Student: The target is a DUF2529 domain-containing protein from Bacillaceae.

Target sequence: MFKIFSTQLNGYFTRISQNEEANIEDSARLLAQAMIGDGTIYLHGTKEMEGVVCEALYGAEPLKNAKRLFEGEAKANVTSADRVLLISRSSTDEEIISLAKNFQEEGNFIVGISALQEGEQSLEQFTDVHIDTKLLKALIPDDDGSRYGFPSLMIALFAYHNLKFTIDEIMNEYE

Starting minibinder: GITRSELIDLLLEVINRLHETQDVQDAIDGLDALFGEYNATDAEAEAKEKTRALLEKYKAEGDYENGADALSDIIAFLER

Structure prediction before any mutation:
Amino acid sequence: MFKIFSTQLNGYFTRISQNEEANIEDSARLLAQAMIGDGTIYLHGTKEMEGVVCEALYGAEPLKNAKRLFEGEAKANVTSADRVLLISRSSTDEEIISLAKNFQEEGNFIVGISALQEGEQSLEQFTDVHIDTKLLKALIPDDDGSRYGFPSLMIALFAYHNLKFTIDEIMNEYE
Amino acid sequence: GITRSELIDLLLEVINRLHETQDVQDAIDGLDALFGEYNATDAEAEAKEKTRALLEKYKAEGDYENGADALSDIIAFLER
């Protein structure tokens, strides 16, 4: 099963690198505006996507100007100098959609990261730029015909790192 | 002849190709080159044609992911 998992997982990394490059570039340019304008990049990830927020804040190479969107239940006051990064497993996550809609109504700029899934409402409809993580099915066959191994966070972290590298490139050129 | 381990590695390469190209027909078209020297016996030719038949089922628009999943089912069976 390890070869199946790693081969399939690497396939998602390859597709993100090939198909999401423009979205990653556009997202990076939008988020970098917070750094240039002395604003904040506010991050929120639902469920396991909190792992992306932890990487951004406490990783070996933290995201500059980044803060959590929520302190407990208290939501930050997002200004026109700030940018918002919202992360979910599926683009149909109701909590993340509700946040994106509210920020859009307030005129805030929003980047989304999620696996695009068809639904009545979907995150990309309410963001300025969206990066598709693509994973909608488990990767490993089980003996009973079911499947398991749903590495959403690993794939979201891959997308996040490419986003961070691109932000850093933009900031180096700007400076 | 082709060993079980060699067949598994070939099927993993088809999965890689499906993700890389996002095109089931491209993976089908590449099978002759991929199987190369493993086409000398009836068993090797049968393995290639079974792989082709499986991929033909998934060549409808956007089905490369389902093709990769179906190949992973076969690989899991071969690993038992």

All structures and binding outcomes here are computed predictions, not measurements.

Does H19N with E65F improve or worsen binding?

Tutor: It improves predicted binding, so this mutant becomes the running best. In the binder's first helix, H19 hydrogen-bonds to target Q8 and rests against G11, Y12 and R15. Asparagine keeps the G11 contact and hydrogen-bonds to R15. In the fourth helix, F65 gives up glutamate's salt bridge to target R15 and lies against R15 and K134, whose long carbon stems may suit an aromatic ring. Either edit could be responsible.

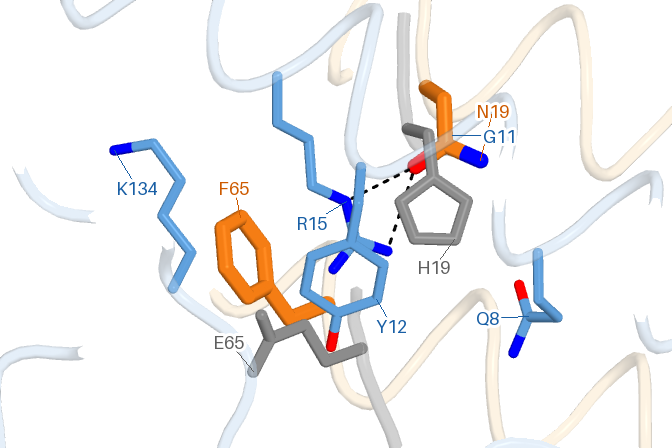
H19N and E65F beside target Q8, G11, Y12, R15 and K134, with old side chains gray, new ones orange and target residues blue. Each close-up shows one of several predicted models, with close polar atoms joined by dashes; some don't hold up in repeat predictions, and the text doesn't count them.

Student: Compared with the running best, does the E20V and D69E mutant bind better?

Tutor: No, predicted binding declines sharply. Binder E20 makes a backbone hydrogen bond with target Q18, while D69, in the fourth helix, hydrogen-bonds to target Q8 and forms salt bridges with K137 and R147. Glutamate keeps the charge but may be too long for that network. The mutant cannot be placed reliably on the target, so its contacts are unknown.

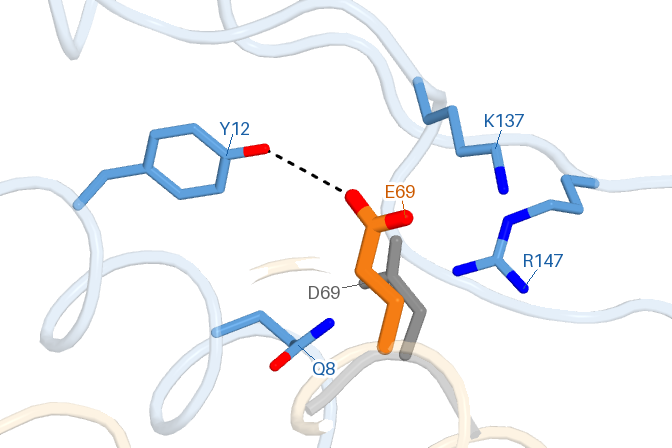
D69E with target Q8, Y12, K137 and R147.

Student: Does N19W with F65Q improve binding, or is it a liability?

Tutor: It improves modelled binding, and both edits carry forward. W19 recovers the histidine's hydrogen bond to target Q8 and lies across G11, Y12 and R15. Glycine has no side chain, which plausibly leaves room for a broad ring. Binder Q65 trades phenylalanine's contacts with target R15 and K134 for a hydrogen bond to Y12. The credit belongs to the pair.

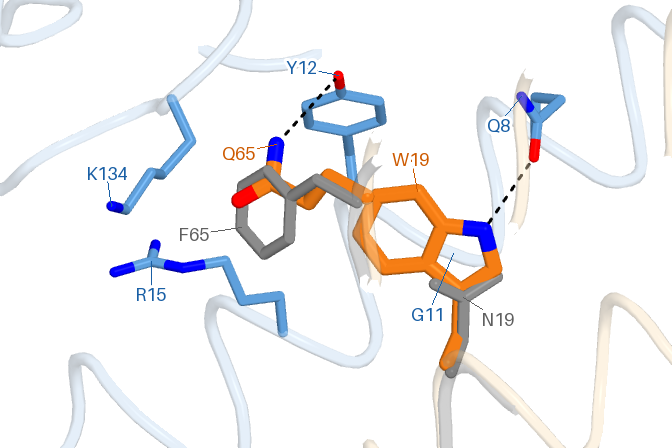
N19W and F65Q with target Q8, G11, Y12, R15 and K134.

Student: Were the binder to carry L12Y and W19S, how would it fare?

Tutor: Likely far worse than the running best. Tyrosine at binder position 12, in the first helix, touches target K3, I4 and T7 just as leucine does. S19 keeps only target G11, losing Q8, Y12 and R15, and binder Q65 loses its bond to Y12. Removing the tryptophan ring is a plausible cause, though the bulkier tyrosine may contribute.

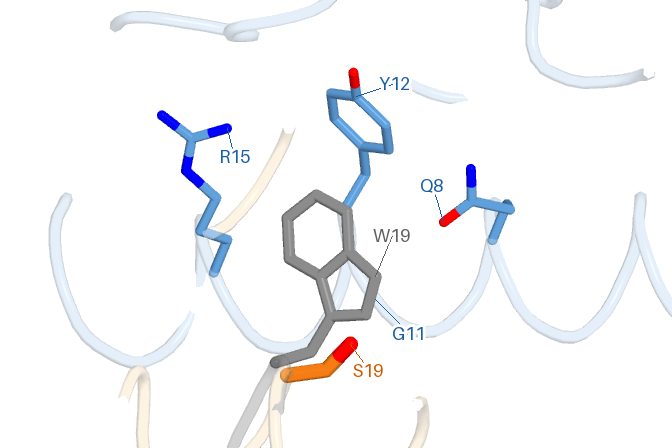
W19S with target Q8, G11, Y12 and R15.

Student: Should I consider I15V with R80M a downgrade?

Tutor: Yes, a predicted downgrade. V15, in the first helix, still meets target T7, with one carbon fewer. At the binder's tail, R80 rests against target D143, whereas methionine only grazes it. Losing a positive charge beside that aspartate may hurt, as may thinner packing at T7.

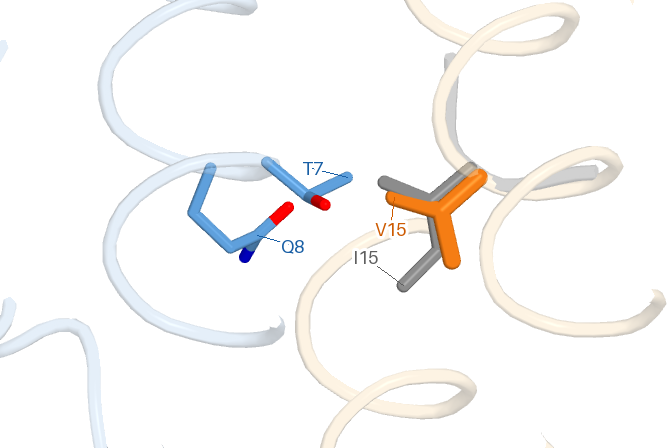
I15V with target T7 and Q8.

Student: Does D69Y with E79N improve or worsen binding?

Tutor: It worsens computed binding. Y69 hydrogen-bonds to target Y12 and the K137 backbone and reaches L139, but forfeits aspartate's bond to Q8 and its salt bridges to K137 and R147. Near the end of the fourth helix, N79 loses glutamate's faint contact with target M1 and I4. The added contacts apparently fail to repay these losses.

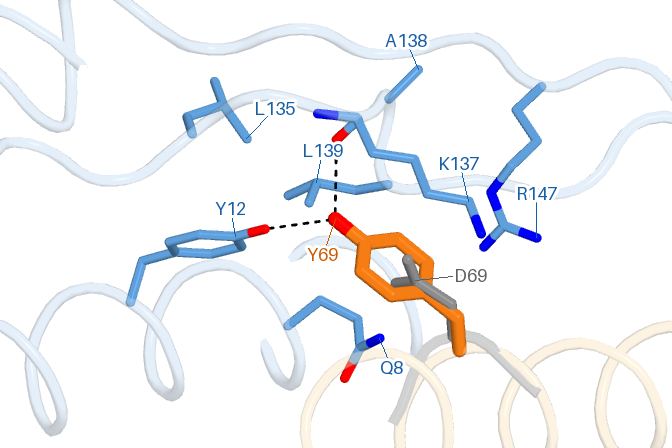
D69Y with target Q8, Y12, K137, L139 and R147.

Student: Does the Q65H and I75M mutant bind better than the running best?

Tutor: No, predicted binding falls steeply. Binder Q65 bonds to target Y12, and I75, in the fourth helix, sits against target I4. Histidine changes the hydrogen-bond geometry, and methionine replaces a branched side chain with a flexible one. No dependable bound arrangement emerges to show which matters.

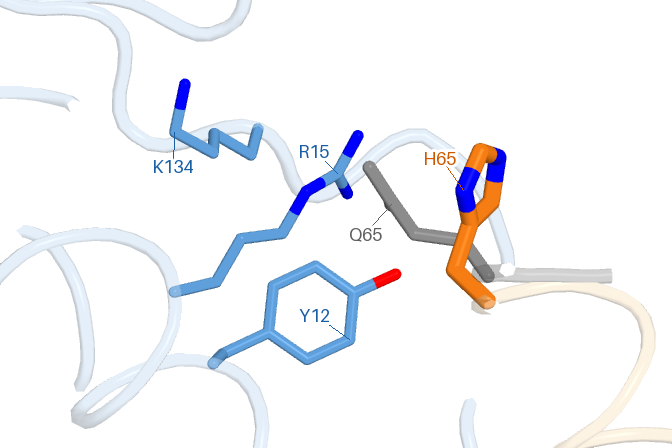
Q65H with target Y12, R15 and K134.

Student: Is D9Q with L12F an improvement or a liability?

Tutor: A major liability in the predictions. In the first helix, D9 forms a salt bridge with target K3, while neutral glutamine finds no lasting partner. F12 meets the same target K3, I4 and T7 as leucine. The lost charge pair is a reasonable suspect, but the ring may also fit poorly.

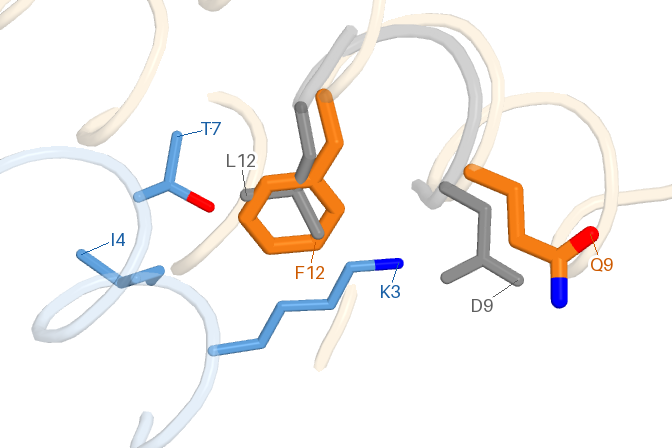
L12F and D9Q with target K3, I4 and T7.

Student: How would the binder fare with A68S?

Tutor: Likely far worse than the running best. A68, in the fourth helix, only brushes target Q8, and serine adds a hydrogen bond to it. Elsewhere, contacts shift: binder Y64 gains target R15, but binder N66 loses its bond to target K137, and D73 its contact with target P141. Since Q8 already bonds to binder W19 and D69, another polar partner may disturb the fit.

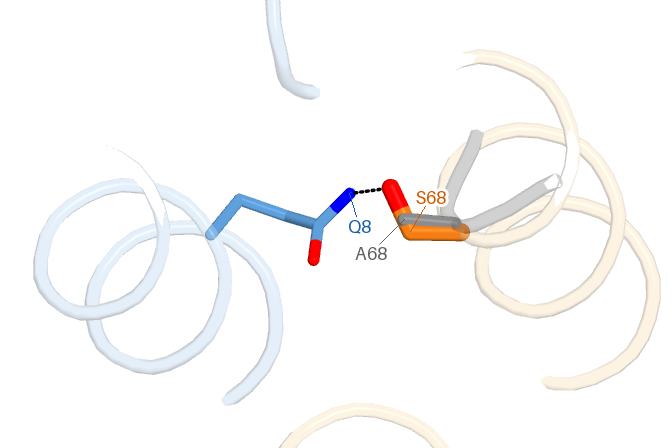
A68S with target Q8.

Student: Is Q65D with E79I a downgrade?

Tutor: Yes, a large predicted downgrade. D65 exchanges the hydrogen bond to target Y12 for a salt bridge with R15, while I79, like glutamate, only skims target M1 and I4. The new charge pair may be a poor trade, or the loss of glutamate at 79 may outweigh it.

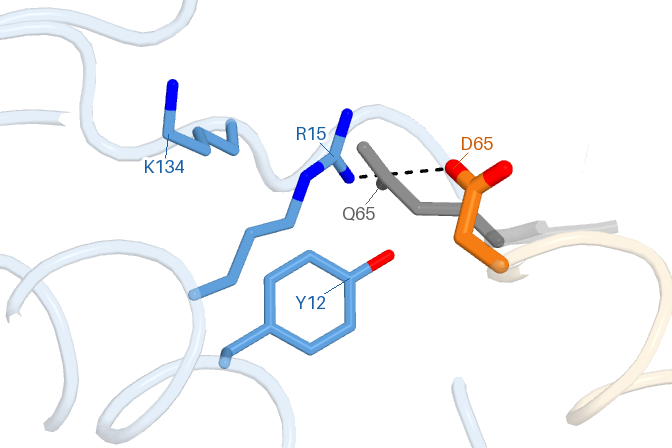
Q65D with target Y12, R15 and K134.

Student: Does N16Q with D69F improve or worsen binding?

Tutor: It greatly worsens modelled binding. Binder N16, in the first helix, lightly touches target T7 and N10, and glutamine grazes only T7. F69 lies against target K137, L139 and R147 but cannot supply aspartate's salt bridges or its bond to Q8. That suggests this positive patch needs a negative partner.

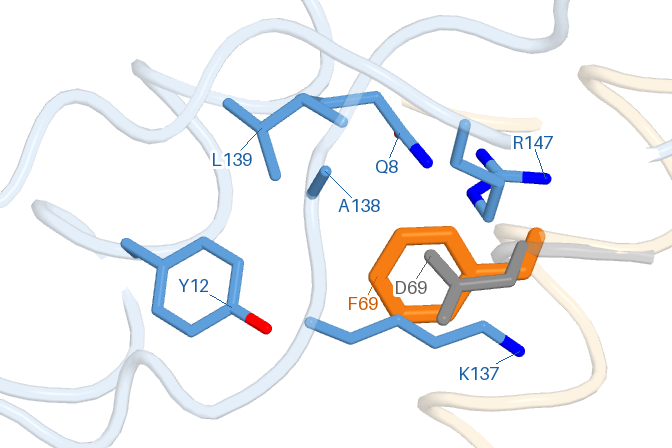
D69F with target Q8, Y12, K137, L139 and R147.

Student: Against the running best, does E79T improve binding?

Tutor: No, expected binding declines sharply. Threonine loses the marginal contacts with target M1 and I4. Farther away, binder Q22 switches its hydrogen bond from target N19 to Q18, and binder Y64 and Q65 gain bonds to target R15. These contacts don't explain so large a drop. Glutamate's charge or its greater preference for helices might matter.

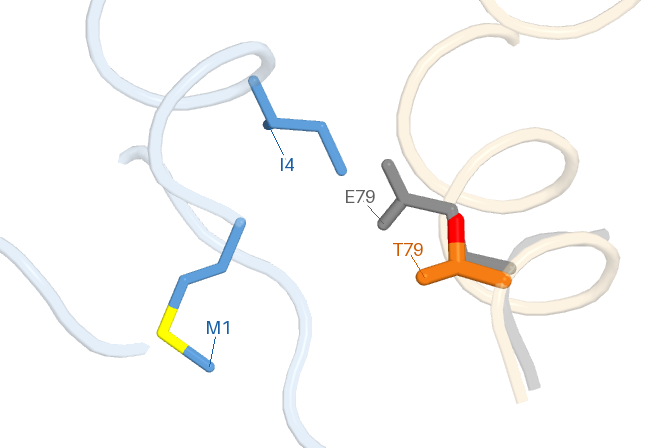
E79T with target M1 and I4.

Student: Does R17K improve binding, or is it a liability?

Tutor: It improves predicted binding and joins the running best. Neither arginine nor lysine at this first-helix position holds a steady contact with the target, and both are positive, so the contacts leave the gain unexplained.

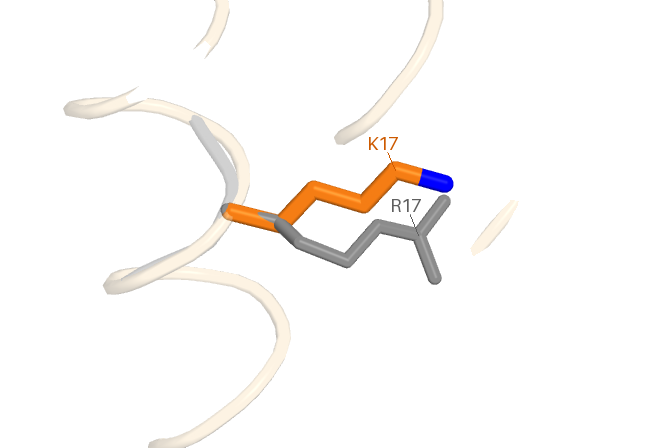
R17K, with no target residue near enough to be drawn.

Student: Were the binder to carry L12F and W19N, how would it fare?

Tutor: Likely far worse than the running best. F12 again reaches only leucine's partners. Binder N19 touches target G11 and bonds to R15, but loses tryptophan's contacts with Q8 and Y12. Binder Q65 also loses its bonds to target Y12 and the K134 backbone. Asparagine was part of a gain alongside F65, so its effect may depend on its neighbors, or F12 may bear much of the cost.

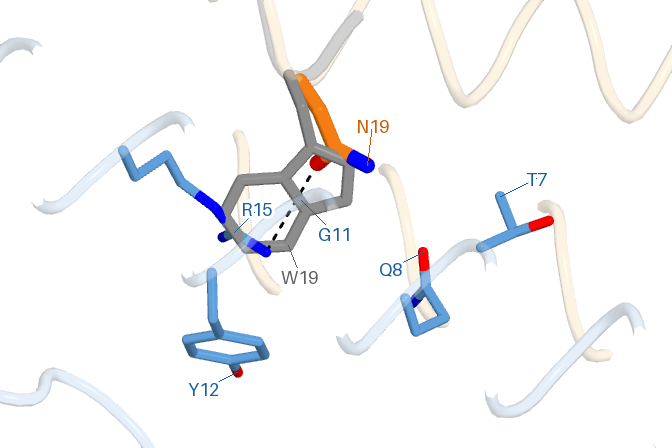
W19N with target T7, Q8, G11, Y12 and R15.

Student: Should Y64R count as a downgrade?

Tutor: Yes, a large computed downgrade. Y64, in the fourth helix, sits at the edge of target R15 and N19. Arginine gains a hydrogen bond to target Q18 but brings its positive charge close to R15, so repulsion is a likely cause. Binder Q22 also loses its bond to target N19.

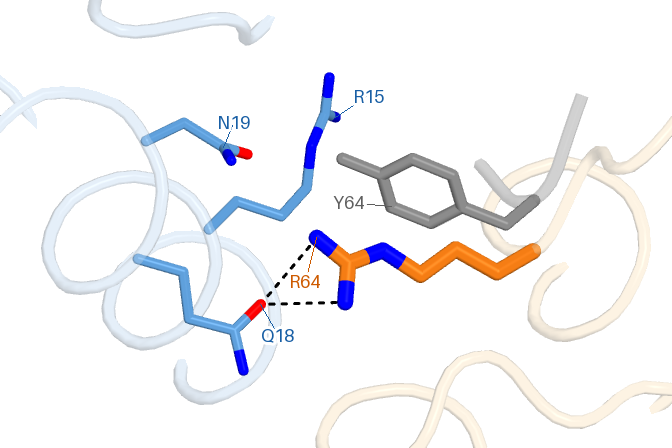
Y64R with target R15, Q18 and N19.

Student: Does N16Q alone improve or worsen binding?

Tutor: Neither; it is predicted to be neutral, and the running best keeps N16. Glutamine retains the faint contact with target T7 and drops the one with N10. This points to D69F as the costly edit in their earlier pairing.

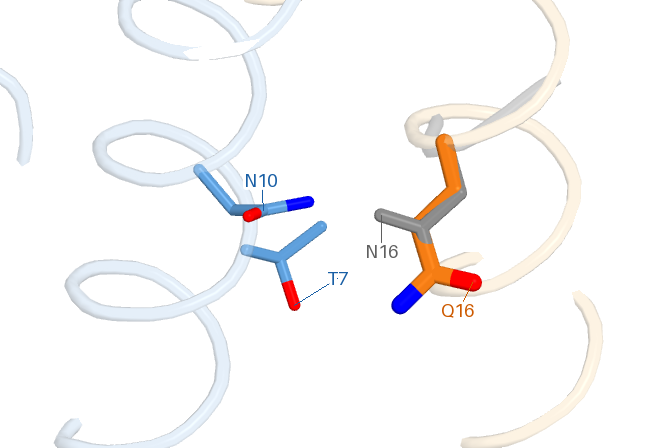
N16Q with target T7 and N10.

Student: Which design comes out best overall?

Tutor: The one carrying R17K, H19W and E65Q relative to the start. It is predicted to bind far better than the starting design, with a confidently modelled interface.

Final sequence: GITRSELIDLLLEVINKLWETQDVQDAIDGLDALFGEYNATDAEAEAKEKTRALLEKYKAEGDYQNGADALSDIIAFLER

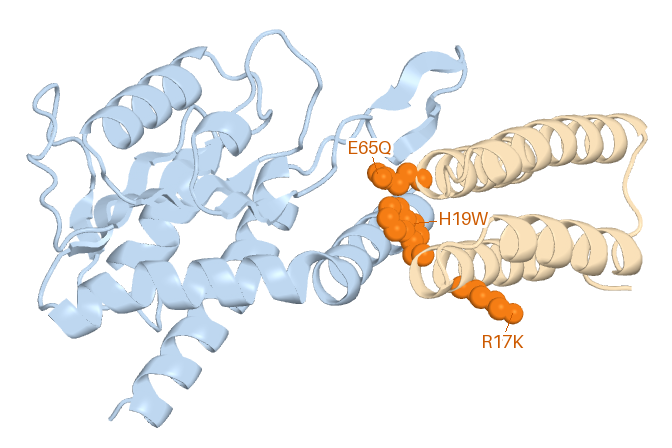
The final complex, with the target pale blue, the binder pale orange and side chains that differ from the start as orange spheres.

Student: What does this target want from a binder?

Tutor: The predictions favor a broad, hydrogen-bonding ring at binder position 19, with tryptophan covering target G11, Y12 and R15 and bonding to Q8. They pair it with glutamine at 65, which bonds to target Y12 and the K134 backbone. They also favor a short acid at 69, facing target K137 and R147.

The best model keeps further charge pairs, from binder D9, D73 and R80 to target K3, R147 and D143 respectively, and aliphatic binder L12, I15 and I75 against the target's K3, I4 and T7 patch. Binder K17 and E79 are favored too, for reasons the contacts don't reveal.

The predictions argue against arginine at 64, serine at 68 and threonine at 79. Aromatic rings at 12 or 69 also look unpromising, though they appear only in paired edits. An extra hydrogen bond or salt bridge is no guarantee of better predicted binding when existing contacts are lost along the way.